Mutational analysis of an antibody Fv modelled against a Streptomyces DUF6233 domain

The surface covered by the binder comprised a helical stretch of the target, where glycines lay among leucine and charged side chains, and the loops and short helix leading to its C-terminal leucine. The target was a DUF6233 domain-containing protein from an unclassified Streptomyces, possibly a single domain of it, and the binder was an antibody Fv. All structures were model-generated, and all effects on binding were predicted from them rather than measured.

Target sequence: MPPPPDWVVEQGIGVGHQVVAVYQGWCRRAKRRVKPAPRGEALRLIGEDTGRACQRCRPDTELGVL

Starting design: VH: QVQLVQSGAEVKKPGSSVKVSCKASGGTSSDQFISWVRQAPGQGLEWMGWIIPLVGFANYAQKFQGRVIITADESSNTAYMELNSLKSEDTAVYYCAKFVQVKQKTGGKTEKPPKQIWGQGTMVTVSS VL: DIVLTQTPLSLPVSLGDQASISCRSSQSLYDGGTYNYRHWYLQKPGQSPKLLIYKVSDRTSGVPDRFSGSGSGTDFTLKISRVEAEDLGVYFCSQHGKSDGFTFGAGTKLELK

Modelled complex:
């Protein structure tokens, strides 16, 4: 069985399909409109807007965002 | 142990440019931010911008937008900060800094708080 | 840009004193406790800055528990319960969020009377 991806991103419903959240791949809050993302993309998305980081699984802490 | 080693001090004339290098050594990763911060003599810290070397994406402080270019060469583990159209008020020590997170194999989660490693600083003096 | 105002700018102390440094942001950020990228750095003379407290209250590796951070909204505070000689230097607060990059306070010099 393949391991879960390290990172997943959630796209919003709005115009432009902007990313609204970043999760660790195991996070149970990552349910809908999610797809895998490489580490560099997860890091960029959180660096642009720290509000994208899931408060439950704290991908920002795991990625080392300060 | 990760170290950031910066290029040496520079003396520049107004209107010229400077390019400061920041080489990471000791088993580093290109998938973390490298940030640039400067400090004028006797003054506080001023954030210039950051880059993610893995993807080459840089973000700049508004004050420096248009004058600063931050780049990285992943193959040499080196980031660069170039500041153009230098003025006397650009005289400062320029620092690079990198976040270092070391995972521990205890249940598969990171258990140590993050570390931030700073370069030794590069003095840039702008004078006539 | 978000301006961080530190108070005081100079804090003379005796060793063993309690010390308190405040930082106030110019804007009410979205920080209902969800994300709070507010940090504290110490710079000792002749040295590069060092991160002490990240995300308001979390100590970095090697920072003793006499250092504590707190705050919410526009205000956050660094406290030292008993100042030691190694604590002297300049403290900077910082913030990072949705805006373009980081900003720092002007610094607070913790020095002996």
């Amino acid at each position: 069985m393949p391991p879960p991806p390290d990172w997943v991103v959630e796209q919003g419903i709005g115009v432009g399909h902007q990313v609204v959240a970043v999760y660790q791949g195991w996070c149970r809050r990552a349910k809908r409109r999610v797809k895998p993302a490489p580490r560099g993309e997860a890091l960029r998305l959180i660096g642009e807007d720290t509000g994208r980081a899931c408060q439950r699984c704290r991908p920002d802490t795991e990625l080392g965002v300060l | 142990q990760v170290q950031l080693v910066q290029s040496g001090a520079e003396v520049k004339k107004p209107g010229s440019s400077v390019k400061v290098s920041c080489k990471a050594s000791g088993g580093t990763s290109s998938d973390q931010f490298i940030s640039w911060v400067r400090q004028a003599p006797g003054q506080g810290l001023e954030w210039m911008g950051w880059i993610i070397p893995l993807v080459g994406f840089a973000n700049y402080a508004q004050k420096f937008q248009g004058r600063v270019i931050i780049t990285a060469d992943e193959s040499s583990n080196t980031a660069y900060m170039e500041l153009n159209s230098l003025k006397s008020e650009d005289t400062a020590v320029y620092y690079c800094a990198k976040f270092v997170q070391v995972k521990q194999k205890t249940g598969g989660k990171t258990e140590k708080p993050p570390k931030q490693i700073w370069g030794q600083g590069t003095m840039v003096t702008v004078s006539s | 840009d978000i301006v961080l105002t530190q108070t005081p700018l100079s804090l003379p102390v005796s060793l063993g004193d309690q010390a308190s440094i405040s930082c106030r942001s110019s804007q009410s950020l979205y920080d209902g406790g969800t994300y709070n990228y507010r940090h504290w750095y110490l710079q000792k003379p002749g040295q590069s800055p060092k991160l002490l407290i990240y995300k308001v209250s979390d100590r970095t590796s090697g920072v003793p528990d006499r250092f504590s951070g707190s705050g919410s909204g526009t205000d956050f505070t660094l406290k030292i319960s008993r100042v030691e000689a190694e604590d002297l230097g300049v403290y900077f607060c910082s913030q990072h969020g949705k805006s373009d990059g980081f900003t720092f306070g002007a610094g607070t010099k913790l020095e002996l009377k």

Binder residues are marked HC (heavy chain) or LC (light chain) and numbered sequentially along each chain, not by an antibody scheme; unmarked residues belong to the target. Initially, the HC lay along the helix from Arg39 to Glu48, the LC covered Thr50 to Thr61, and both reached the C-terminal tail. Each candidate was built on, and compared with, the best design up to that point, called the working design.

Given HC p.Ile52Arg/p.Phe57Asn, the model expected diminished binding. In CDR-H2, HC Ile52 had packed against Leu43 and Arg44, and HC Phe57 against Arg44 and Glu48. The candidate could not be placed reliably on the target. Exchanging nonpolar cover for polar groups, including a positive charge near Arg44, may have been unfavorable, although the two mutations could not be judged separately. The starting design was retained.

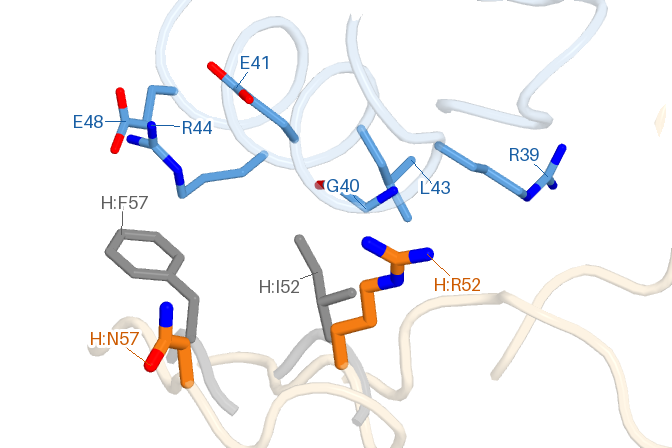
HC p.Ile52Arg/p.Phe57Asn laid onto the earlier pose near Leu43, Arg44 and Glu48, with old side chains in gray, new ones in orange and target residues in blue. Here and below, any dashes link polar atoms that lie close in one sampled model; some don't hold up in repeat predictions, and the text doesn't count them.

The predicted effect of LC p.Lys98Ala on binding was negative. LC Lys98, in CDR-L3, had only grazed Glu48 and Asp49, yet no dependable complex emerged with alanine. A positive charge may have helped beside this acidic pair even without close contact, and the lysine was kept.

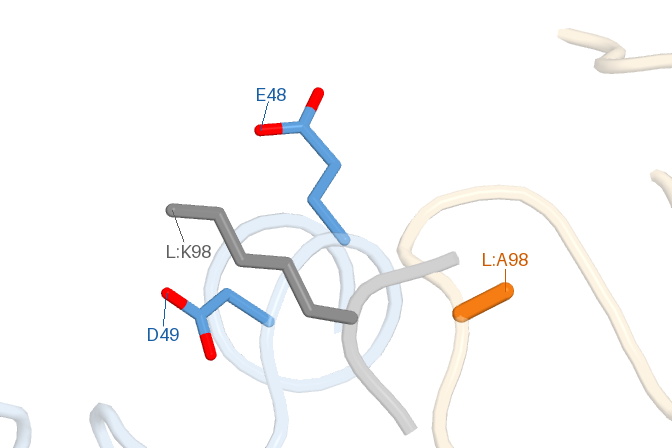
LC p.Lys98Ala laid onto the earlier pose beside Glu48 and Asp49.

HC p.Phe99Ile was predicted to give a better binder. The CDR-H3 phenylalanine had rested on Gly64 and Leu66, whereas isoleucine rested on Leu66 alone. Elsewhere, HC Gln32 gained a hydrogen bond to the Leu63 backbone, and LC Thr34 ceased to pack against Gln55. The smaller, branched side chain may have let the target's tail settle more closely while preserving hydrophobic contact. This candidate became the working design.

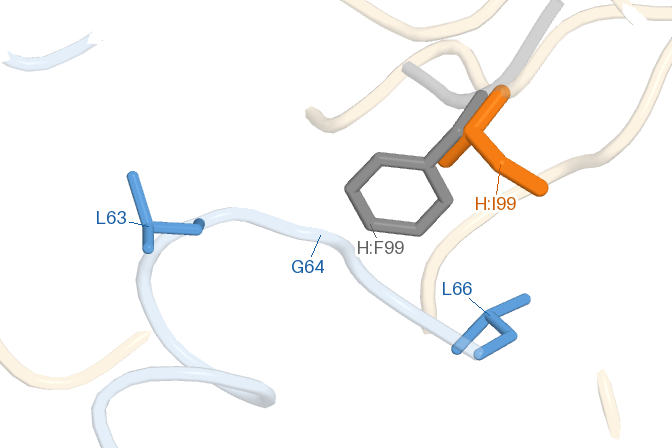
HC p.Phe99Ile with Leu63, Gly64 and Leu66.

With LC p.Ser99Gly in place, predicted binding fell sharply. LC Ser99 had shared a backbone-to-backbone hydrogen bond with Glu48, and the candidate's placement was uncertain. Glycine could in principle make the same bond, so the cost perhaps arose from greater flexibility in CDR-L3. The serine stayed.

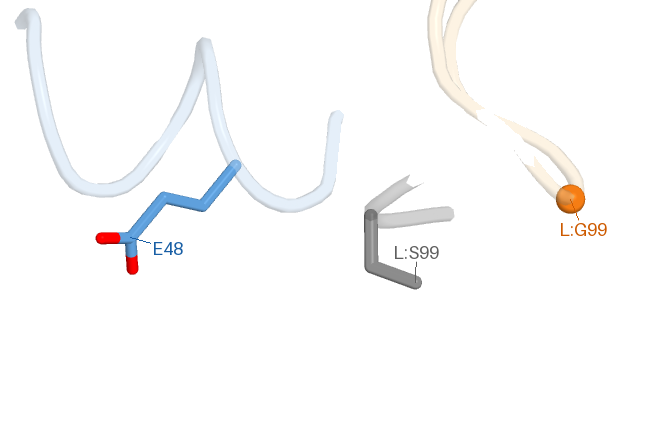
LC p.Ser99Gly laid onto the earlier pose next to Glu48.

For LC p.Lys55Phe, the model expected greatly diminished binding. Although close to the like-charged Arg58, LC Lys55 in CDR-L2 had formed a salt bridge with Asp60, hydrogen-bonded to Thr61 and the Val65 backbone, and packed against Leu66. A phenyl ring could supply none of those polar interactions, which plausibly explained why no convincing complex was found. The mutation was discarded.

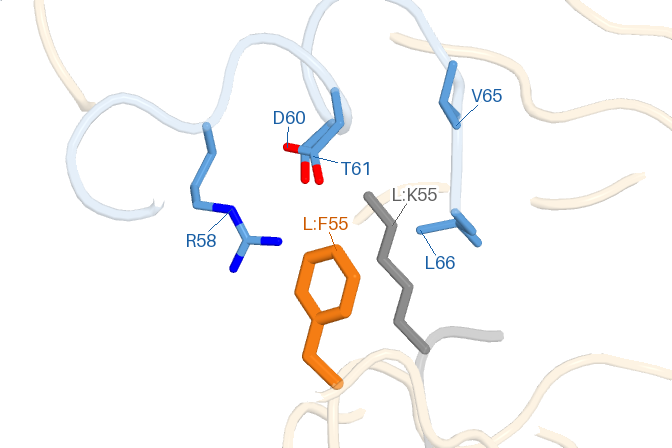
LC p.Lys55Phe among Arg58, Asp60, Thr61, Val65 and Leu66.

The computed effect of HC p.Gln32Asp/p.Phe33Gly/p.Trp50Thr with LC p.Phe102Leu was strongly negative. HC Gln32 had bonded to the Leu63 backbone, HC Phe33 had covered Leu43, Gly47 and Val65, HC Trp50 had lain on Gly47, and LC Phe102 had brushed Leu66. The binding mode became unclear. Glycine leaves a flat patch on a helix that large side chains can cover, and removing both rings over Gly47 probably left a gap, though no single mutation could be blamed. None was kept.

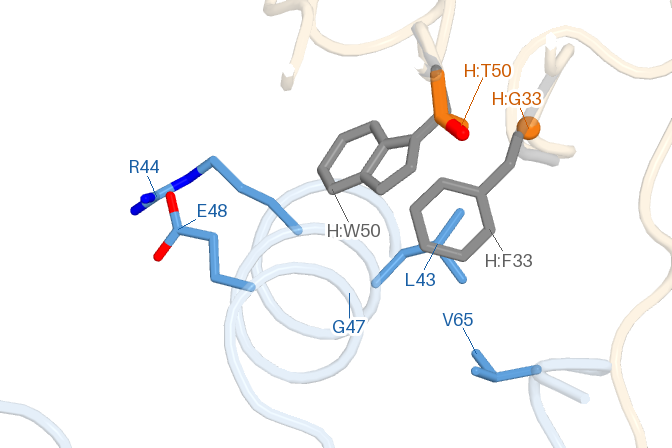
HC p.Phe33Gly/p.Trp50Thr laid onto the earlier pose by Leu43, Arg44, Gly47, Glu48 and Val65.

The candidate carrying LC p.Thr34Tyr was predicted to bind better. The CDR-L1 threonine had made only marginal contact with Gln55, and tyrosine made no persistent target contact at this stage. However, LC His96 gained a hydrogen bond to the Gly47 backbone and packing against Thr50. The benefit therefore seemed indirect, perhaps reflecting a reseating of the LC loops. The tyrosine was carried forward.

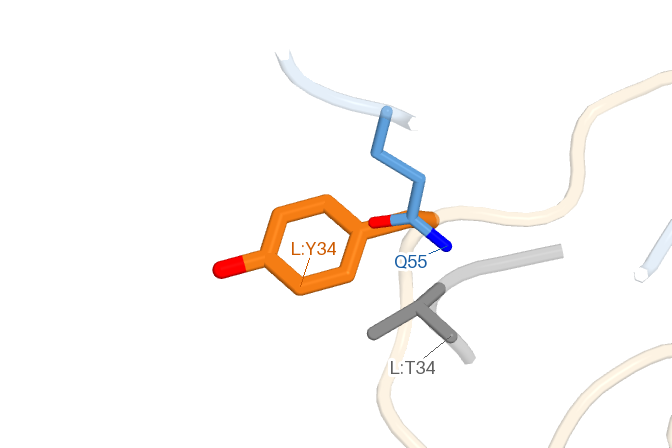
LC p.Thr34Tyr shown with Gln55.

With HC p.Phe33Met in place, modelled binding dropped steeply. The CDR-H1 phenylalanine had covered Leu43 and Gly47, but methionine reached only Leu43. The hydrogen bonds from HC Gln32 to Leu63 and from LC His96 to Gly47 also disappeared. In this setting, the flexible side chain apparently supported the interface less well than the ring, and the working design was unchanged.

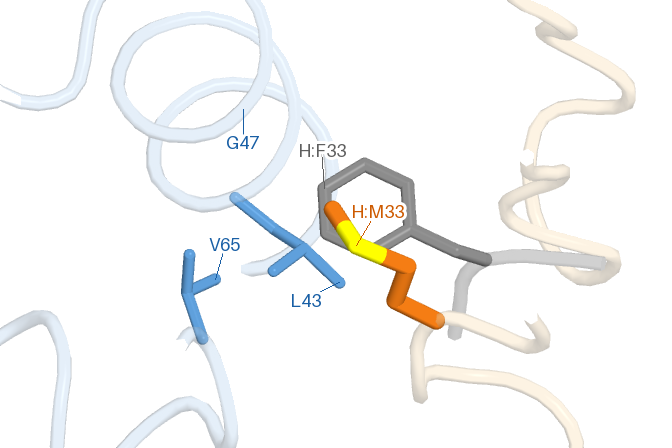
HC p.Phe33Met with Leu43, Gly47 and Val65.

Given HC p.Phe33Pro, the model expected much weaker binding. The phenylalanine's packing on Leu43 and Gly47 gave way to an interface that could not be modelled with confidence. Proline was probably too short to span that patch, and may also have distorted the backbone. It was not adopted.

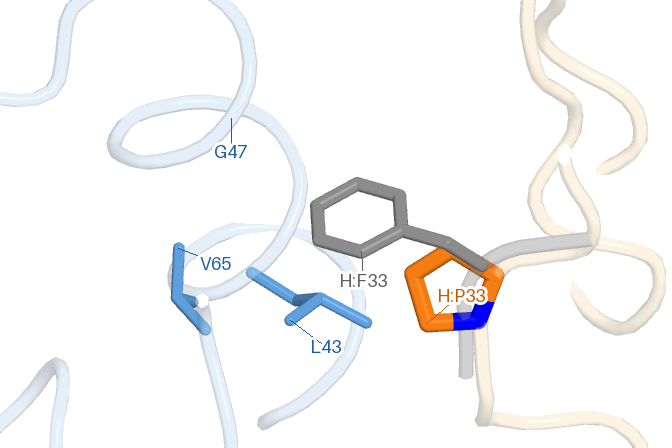
HC p.Phe33Pro laid onto the earlier pose near Leu43, Gly47 and Val65.

The predicted effect of HC p.Phe33Met with LC p.Lys98Arg was negative. Methionine only skimmed Leu43, Gly47 and Val65, HC Gln32 lost its bond to Leu63, and HC Trp50 lost packing on Arg44 and Glu48. In contrast, where LC Lys98 had simply packed on Asp49, arginine added a salt bridge to it, packing on Gly51 and a backbone hydrogen bond with Thr50; LC Ser99 also bonded to the Glu48 backbone. The decline was smaller than with methionine alone, suggesting partial compensation by arginine, but the pair was set aside.

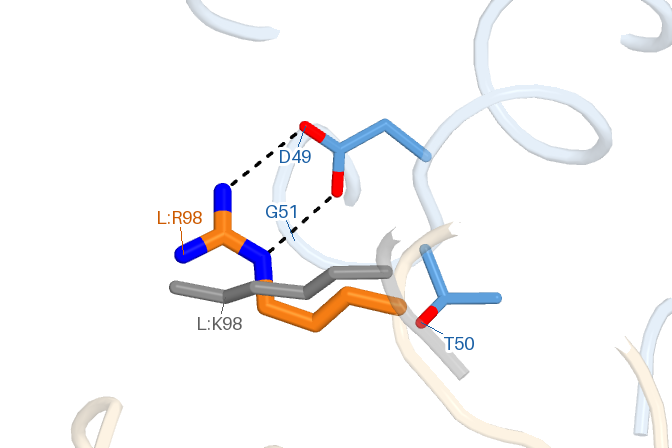
LC p.Lys98Arg with Asp49, Thr50 and Gly51.

HC p.Phe33Leu/p.Thr110Arg with LC p.Tyr34Phe/p.Gly97Asn was predicted to give a far worse binder. HC Phe33 had packed on Leu43 and Gly47, HC Thr110 and LC Gly97 had lightly touched Glu62 and Thr50, respectively, and LC Tyr34 had lacked a lasting contact. No reliable arrangement was obtained. Reduced cover of the helix or crowding near Thr50 could have contributed, but the causes were inseparable, and the candidate was dropped.

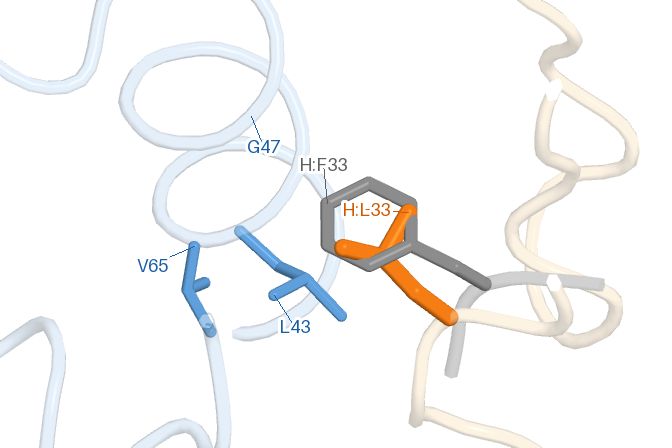
HC p.Phe33Leu with Leu43, Gly47 and Val65.

With HC p.Asp31Glu/p.Pro114Met in place, predicted binding rose. Like the aspartate, HC Glu31 packed on Arg39 and hydrogen-bonded to it through its own backbone. It lost the salt bridge but reached Gly40, adding packing and a hydrogen bond to that residue's backbone. HC Met114, in CDR-H3, packed on Leu66 as proline had. Longer side chains may have fitted these sites better, although neither was tested alone. Both entered the working design.

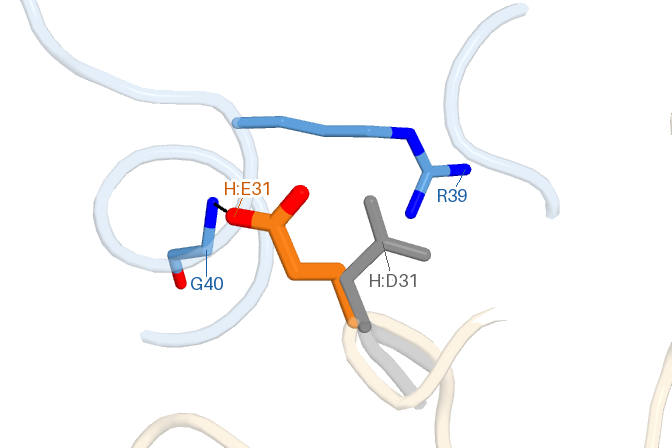
HC p.Asp31Glu beside Arg39 and Gly40.

Given HC p.Phe33Met/p.Val55Ile/p.Gln101Leu with LC p.Gly33Lys, the model expected improved binding. HC Met33 held Leu43 and Gly47, losing the ring's contact with Val65. HC Ile55 extended the valine's packing on Gly40 to Arg44, and HC Leu101 packed on Leu63 and Gly64, where glutamine had made no stable contact. LC Lys33 replaced a glancing contact with Gln55 by packing on Gly51 and Gln55 and a hydrogen bond to the Gly51 backbone. Meanwhile, HC Glu31 and HC Gln32 lost their bonds to Gly40 and Leu63, respectively. The broader packing may have outweighed these losses, so the gain did not show that methionine itself was beneficial. All four mutations were carried forward.

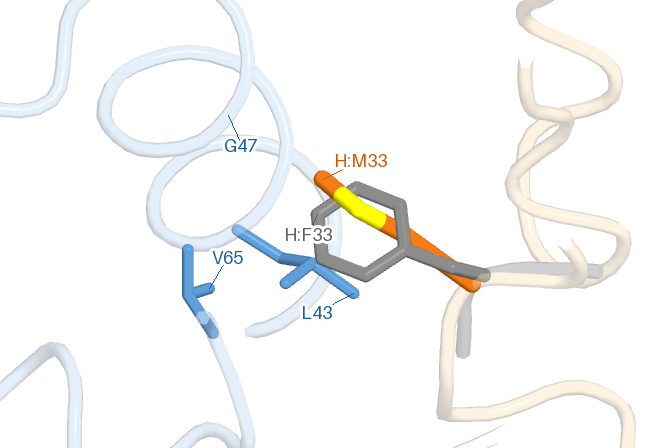
HC p.Phe33Met shown against Leu43, Gly47 and Val65.

The computed effect of HC p.Phe57Met with LC p.Asp100Asn was strongly negative. HC Met57 kept the ring's contacts with Arg44 and Glu48 and added Gly47, while neither residue at LC position 100 engaged the target consistently. HC Ile55 gained Leu43, and the LC Lys33 backbone bonded to Gln55. However, HC Met33 shifted from Leu43 and Gly47 to Val65, and HC Trp50 lost Glu48. Disturbed packing on the helix was a possible cause, but these mixed changes did not readily explain so large a fall. Neither mutation was retained.

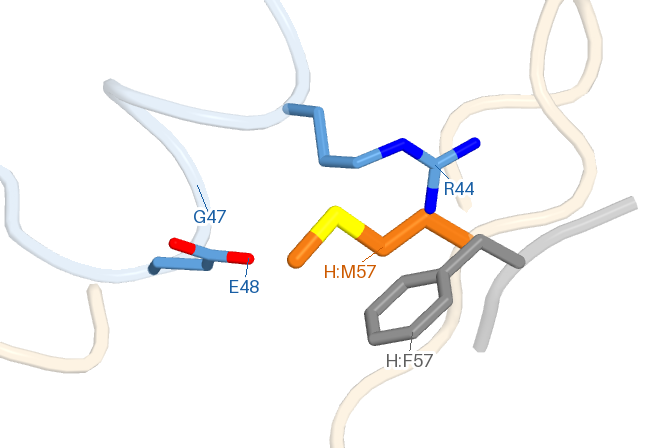
HC p.Phe57Met with Arg44, Gly47 and Glu48, the old binder laid onto the new pose.

The candidate carrying LC p.Lys33Leu/p.Tyr37Glu/p.His39Asn/p.Gly97Thr was predicted to bind much more weakly. LC Lys33 had engaged Gly51 and Gln55, LC Tyr37 had packed on Thr50, Asp60 and Leu66 and hydrogen-bonded to Asp60, LC His39 had packed on Leu66, and the LC Gly97 backbone had bonded to Thr50. The candidate found no well-defined position. Glutamate might have repelled Asp60, and threonine might have crowded Thr50, though neither effect was isolated. The working design stood.

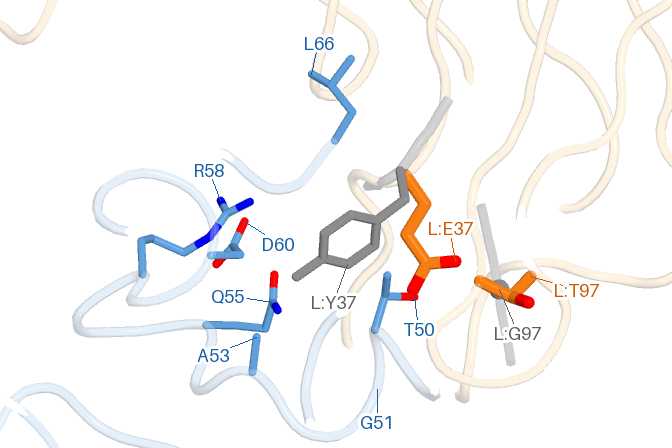
LC p.Tyr37Glu/p.Gly97Thr laid onto the earlier pose among Thr50, Gly51, Gln55, Asp60 and Leu66.

The best design overall thus carried HC p.Asp31Glu/p.Phe33Met/p.Val55Ile/p.Phe99Ile/p.Gln101Leu/p.Pro114Met and LC p.Gly33Lys/p.Thr34Tyr. It was predicted to bind far better than the starting design, with a confidently modelled interface in which LC Tyr34 now hydrogen-bonded to Asp49 and packed on Asp49 and Gly51.

Final design: VH: QVQLVQSGAEVKKPGSSVKVSCKASGGTSSEQMISWVRQAPGQGLEWMGWIIPLIGFANYAQKFQGRVIITADESSNTAYMELNSLKSEDTAVYYCAKIVLVKQKTGGKTEKPMKQIWGQGTMVTVSS VL: DIVLTQTPLSLPVSLGDQASISCRSSQSLYDGKYYNYRHWYLQKPGQSPKLLIYKVSDRTSGVPDRFSGSGSGTDFTLKISRVEAEDLGVYFCSQHGKSDGFTFGAGTKLELK

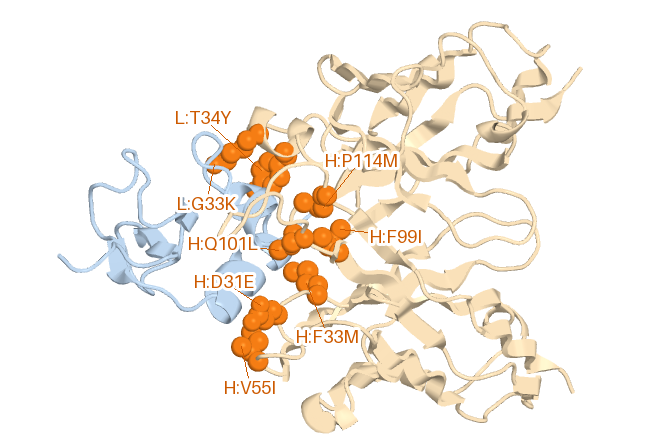
The whole final complex, with the target in pale blue, the binder in pale orange and side chains differing from the start as orange spheres.

Taken together, the predictions favored large nonpolar side chains over the helix at Gly40, Leu43, Arg44 and Gly47, supplied by HC Trp50, HC Ile52, HC Ile55 and HC Phe57. HC position 33 suited phenylalanine, with methionine succeeding only alongside other mutations. The tail from Leu63 to Leu66 suited aliphatic residues at HC positions 99, 101 and 114, although only HC Ile99 was tested alone. On the polar side, the predictions favored lysine at LC position 55 against Asp60, a basic residue at LC position 98 beside Asp49, and tyrosine at LC position 34, with LC Tyr37 and the CDR-L3 backbone contacts to Thr50 preserved. They disfavored small or polar replacements over the helix, loss of either positive charge near the target's aspartates, and glycine at LC position 99.